The binder, an antibody Fv, covers a mostly helical surface of dynein assembly factor 5, axonemal, from Ascaridoidea, where acidic side chains lie among small polar and hydrophobic ones. Every structure and outcome here is computed, with nothing measured.

Target sequence: MSELNIKTVTEWKALSSESLQNVLEKMTKELANKFSFSDVDVDTRKELSNLFSEYFCESSPALRRIIICCVRILARDSRHIEQLLSEKLSKYIIRSALLSDDDFPFDWDVLIEAEMCLINALFNCSSMREIFQ

Starting binder: VH: QVQLQQSGAEVMKPGASVKISCKGTGYTDDEYSVEWVKQRPGHGLERIGEIHLSLEIRNYNEKFRGKATFTADKSSKTAYMQLSSLTSEDSAVYYCARSNRRLPDDKYWGQGTSVTVSS VL: DVLMTQTPLSLPVSLGDQASISCRSSQSLLNSNGNAQLEWYLQKPGQSPKLLIYKASNRASGVPDRFSGSGSGTDFTLKISRVEAEDLGVYYCFQRQHLPYTFGGGTKLEIK

Binder residues are marked HC (heavy chain) or LC (light chain), and unmarked residues belong to the target. Numbering is sequential along each chain. Each mutant is made from, and compared with, the template, meaning the best design so far.

Problem: Is HC S33H bad news for binding?

Solution: No, it is predicted to be good news. In CDR-H1, HC Ser33 only grazes Ser16. Histidine packs against Leu15 and Ser16 and hydrogen-bonds to Ser16 and Ser19, while HC Glu50 loses its bond to Ser19. The larger polar ring probably fills space that serine leaves empty. This mutant becomes the template.

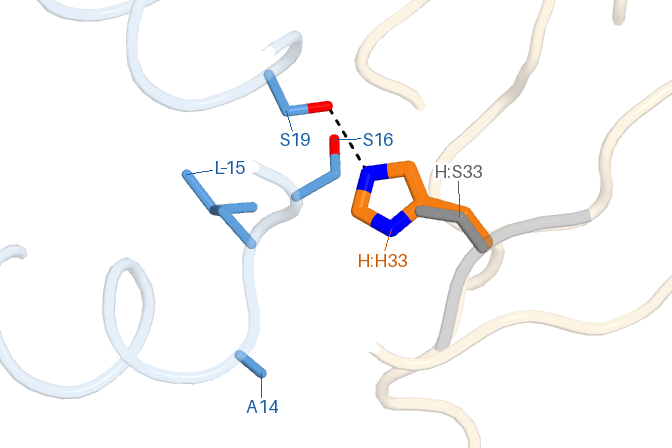
HC S33H beside Ala14, Leu15, Ser16 and Ser19, with the old side chain gray, the new one orange and target residues blue. These views use one predicted model apiece and draw its polar contacts as dashes; only those that persist from model to model count as bonds in the text.

Problem: HC N59Q: good idea or bad idea?

Solution: A very bad idea, by the prediction. HC Asn59 in CDR-H2 rests against Glu18 and hydrogen-bonds to Ser19 and Asn22. The mutant cannot be placed reliably on the target, so its contacts are unknown. Glutamine keeps the amide but adds a carbon, which may spoil a close fit.

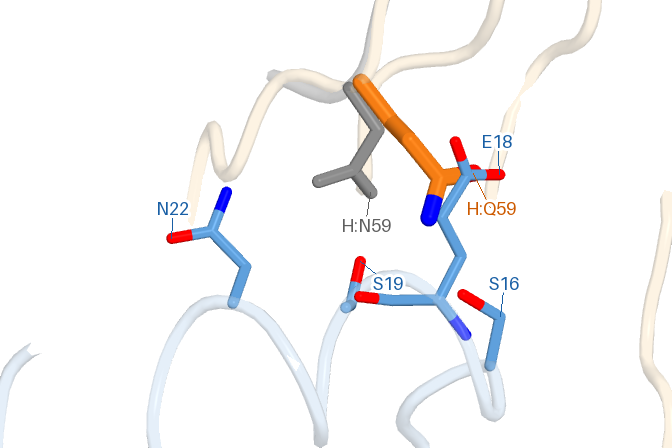
HC N59Q laid onto the template's pose, near Ser16, Glu18, Ser19 and Asn22.

Problem: What is the expected outcome of HC N59I with HC R101S?

Solution: Probably much weaker binding, and again no trustworthy pose emerges. Isoleucine cannot make the side-chain hydrogen bonds of HC Asn59. In CDR-H3, serine lacks the reach and charge with which HC Arg101 touches Ser16 and Tyr55 and pairs with Glu58. Either mutation, or both, could be responsible.

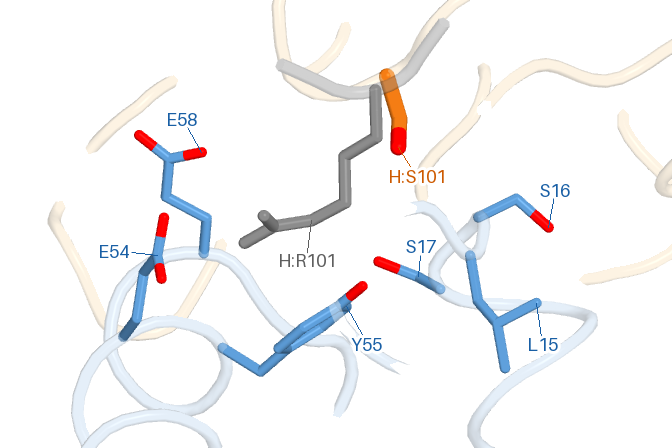
HC R101S laid onto the template's pose, near Leu15, Ser16, Ser17, Glu54, Tyr55 and Glu58.

Problem: Can HC R58W with LC K55R out-bind the template?

Solution: No, it is predicted to fall far short. HC Trp58 in CDR-H2 keeps the backbone hydrogen bond to Asn22, and LC Arg55 in CDR-L2 keeps the salt bridge to Glu58. Yet the pose shifts, parting HC Ile57 from Asn22 and Val23, and LC Ser32 from Phe104. The contacts do not reveal which mutation causes this.

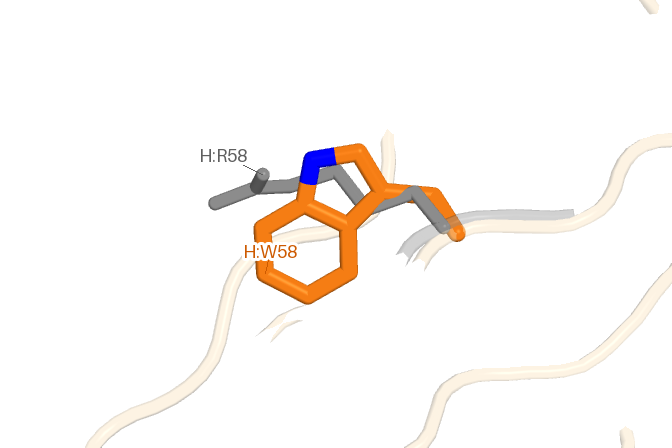
HC R58W, with no target residue close enough to be drawn.

Problem: Is HC L103R with LC Q97L a gain-of-affinity combination?

Solution: Yes, predicted affinity improves. HC position 103 in CDR-H3 has no lasting target contact as either residue. In CDR-L3, LC Gln97 skims Ser59, Ser60 and Pro61, whereas leucine settles against Ser60. Elsewhere, HC Ile57 leaves Val23. Firmer packing may help, but neither mutation is tested alone. Both enter the template.

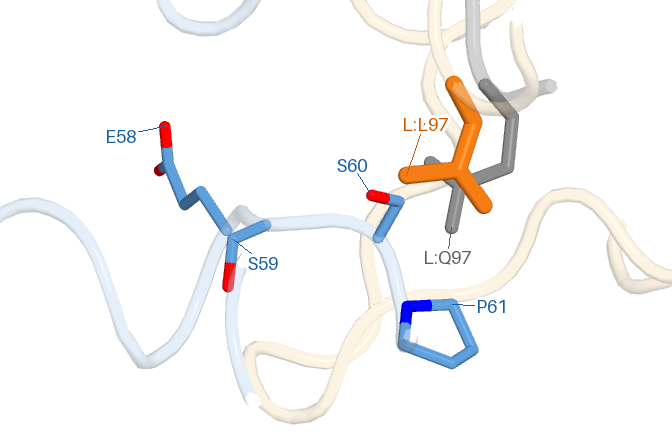
LC Q97L beside Glu58, Ser59, Ser60 and Pro61.

Problem: Consider LC S32L. Does it raise, lower or preserve binding?

Solution: It raises computed binding. LC Ser32 in CDR-L1 touches Phe104 and hydrogen-bonds to the Cys57 backbone through both its hydroxyl and its own backbone. Leucine keeps the backbone bond and nestles among Phe56, Cys57, Arg64, Phe104 and Pro105. Filling this largely hydrophobic patch probably outweighs losing the hydroxyl.

Elsewhere, HC Ile57 regains Val23 and HC Arg101 adds hydrogen bonds to Tyr55 and the Leu15 backbone, although LC Lys55 loses its salt bridge to Glu58. The mutation is carried forward.

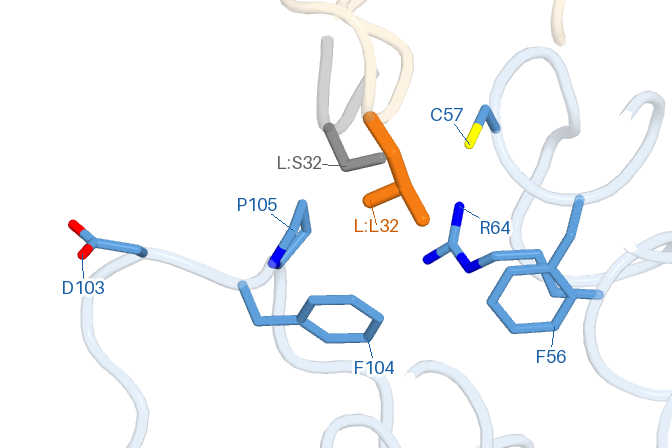
LC S32L beside Phe56, Cys57, Arg64, Asp103, Phe104 and Pro105.

Problem: May I ask whether HC E31Y is bad news for binding?

Solution: It is predicted to be neither good nor bad. HC Glu31 in CDR-H1 lies against Ala14, which tyrosine only brushes, while HC His33 gains packing on Ser19. The aromatic ring apparently finds little to grip. The template stays.

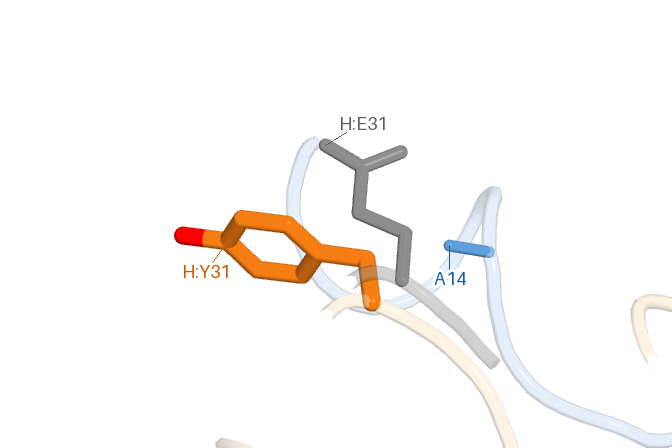
HC E31Y beside Ala14.

Problem: HC I57F: good idea or bad idea?

Solution: Bad idea; modelled binding drops. HC Ile57 in CDR-H2 fits against Leu15, Ser19, Asn22 and Val23. Phenylalanine retains only Leu15 and Val23, and neighbouring HC Arg58 loses its backbone bond to Asn22, although the salt bridge from LC Lys55 to Glu58 returns. The ring may be too bulky for the loop to sit snugly on this helix.

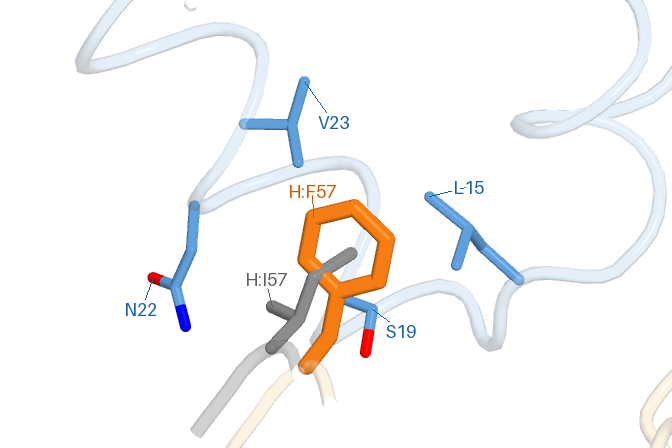
HC I57F beside Leu15, Ser19, Asn22 and Val23.

Problem: What is the expected outcome of HC R101K?

Solution: Probably unchanged binding. HC Arg101 forms salt bridges with Glu54 and Glu58, hydrogen-bonds to Tyr55 and the Leu15 backbone, and packs on Ser16 and Tyr55. Lysine keeps the Glu58 bridge and lies against Leu15 and Tyr55, while HC Glu31 leaves Ala14. A long, positive side chain seems sufficient. The template keeps arginine.

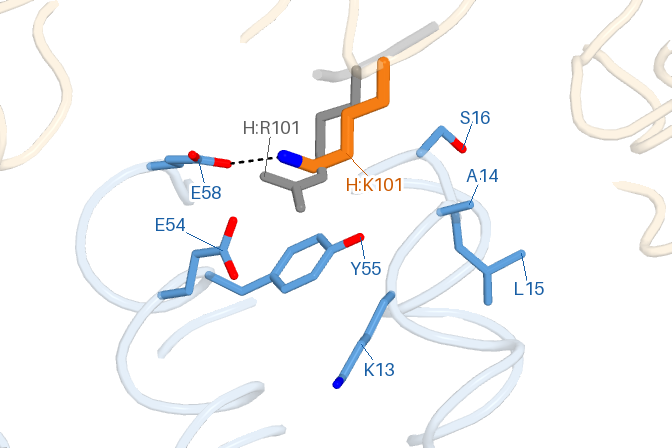
HC R101K beside Lys13, Ala14, Leu15, Ser16, Glu54, Tyr55 and Glu58.

Problem: Can HC R102Q out-bind the template?

Solution: No, the prediction is roughly a tie, so it is not adopted. Like HC Arg102 in CDR-H3, glutamine hydrogen-bonds to the Lys13 backbone, but it gives up the salt bridge to Glu54. That bridge may contribute little, or the restored pairing of LC Lys55 with Glu58 may compensate.

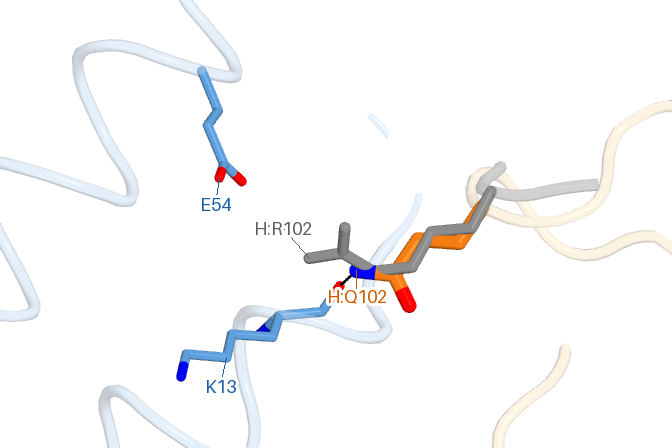
HC R102Q beside Lys13 and Glu54.

Problem: Is HC I57V with LC H98Y a gain-of-affinity combination?

Solution: No, predicted affinity is about the same. The shorter HC Val57 keeps Ser19, Asn22 and Val23 but loses Leu15, which HC Leu55 now touches. In CDR-L3, LC Tyr98 presses on Ser60 and Pro61, which histidine only grazes. HC His52 also gains a hydrogen bond to the Ala14 backbone. Small gains and losses may cancel, and neither mutation is kept.

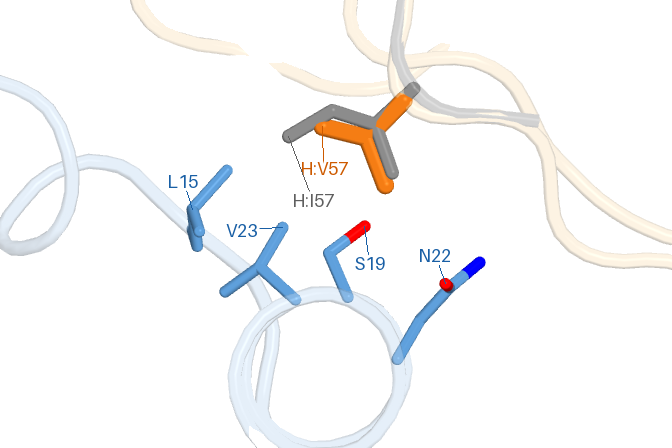
HC I57V beside Leu15, Ser19, Asn22 and Val23.

Problem: Consider HC E50R. Does it raise, lower or preserve binding?

Solution: It sharply lowers predicted binding. HC Glu50 in CDR-H2 hydrogen-bonds to Ser16 and lies against Glu18 despite their like charges. Reversing the charge looks attractive, yet the mutant has no dependable pose. Arginine may be too long for this space, and it cannot replace glutamate as a hydrogen-bond acceptor.

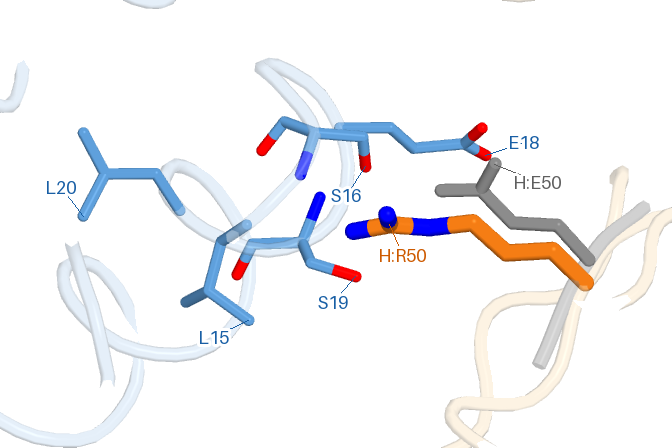
HC E50R laid onto the template's pose, near Leu15, Ser16, Glu18, Ser19 and Leu20.

Problem: Is HC H33Q with HC I57T bad news for binding?

Solution: Yes, it is predicted to be very bad news. HC Gln33 touches Ser16 and bonds to the Ala14 backbone, but lacks histidine's Leu15 contact and both its hydrogen bonds to the serines. HC Thr57 trades isoleucine's packing for a hydrogen bond to Ser19. HC Arg58 loses its bond to Asn22, though HC Leu55 picks up Leu15. The new polar contacts seem poor compensation, but the blame cannot be divided between the mutations.

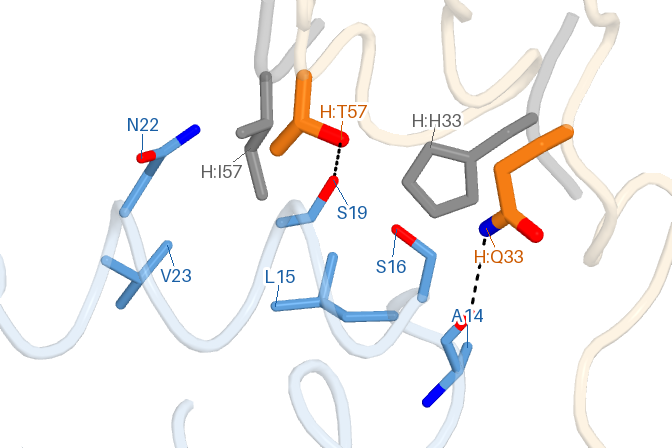
HC H33Q and HC I57T beside Ala14, Leu15, Ser16, Ser19, Asn22 and Val23.

Problem: HC H52F with HC R58V: good idea or bad idea?

Solution: Neither, really; computed binding holds steady. In CDR-H2, HC Phe52 adds Ala14 to histidine's contact with Leu15, and HC Val58 preserves the bond to Asn22, which runs through its backbone. HC Glu50 regains its bond to Ser19 and HC Arg101 packs on Leu15, while LC Leu32 loses Arg64. These exchanges appear to balance, and the template stands.

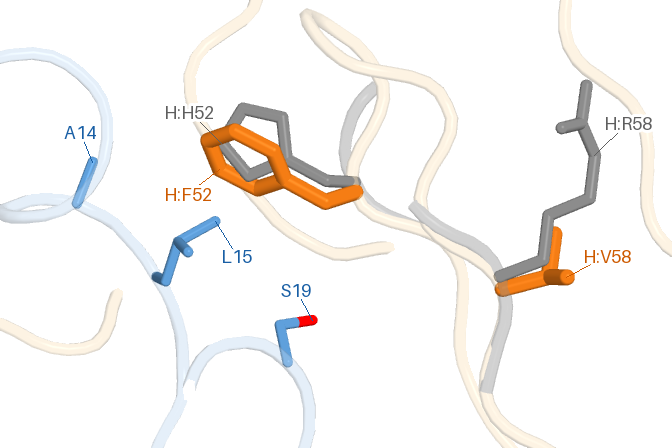
HC H52F and HC R58V beside Ala14, Leu15 and Ser19.

The best design overall carries HC S33H, HC L103R, LC S32L and LC Q97L. It is predicted to bind far better than the starting Fv, with a confidently modelled interface.

Final binder: VH: QVQLQQSGAEVMKPGASVKISCKGTGYTDDEYHVEWVKQRPGHGLERIGEIHLSLEIRNYNEKFRGKATFTADKSSKTAYMQLSSLTSEDSAVYYCARSNRRRPDDKYWGQGTSVTVSS VL: DVLMTQTPLSLPVSLGDQASISCRSSQSLLNLNGNAQLEWYLQKPGQSPKLLIYKASNRASGVPDRFSGSGSGTDFTLKISRVEAEDLGVYYCFQRLHLPYTFGGGTKLEIK

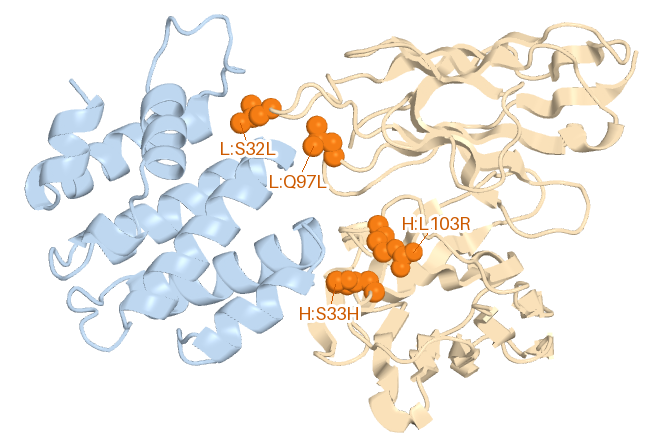
The final complex, with the target pale blue, the binder pale orange and the side chains that differ from the start as orange spheres.

Against this target, the predictions favor a close polar fit around Ser16, Ser19 and Asn22, supplied by histidine at HC 33, glutamate at HC 50 and asparagine at HC 59. They favor medium-sized aliphatic residues at HC 57, against Leu15 and Val23, and at LC 32, in the patch around Phe56 and Phe104. Arginine or lysine suits HC 101, facing Glu58, and HC Arg47 pairs with Glu18 in the final model, though it is never varied. LC Leu97 and HC Arg103 are supported only as a pair, while HC 31 and HC 102 each tolerate the one substitution tried.

The predictions argue against lengthening HC Asn59, putting arginine at HC 50 or phenylalanine at HC 57, and combining HC H33Q with HC I57T, HC N59I with HC R101S, or HC R58W with LC K55R.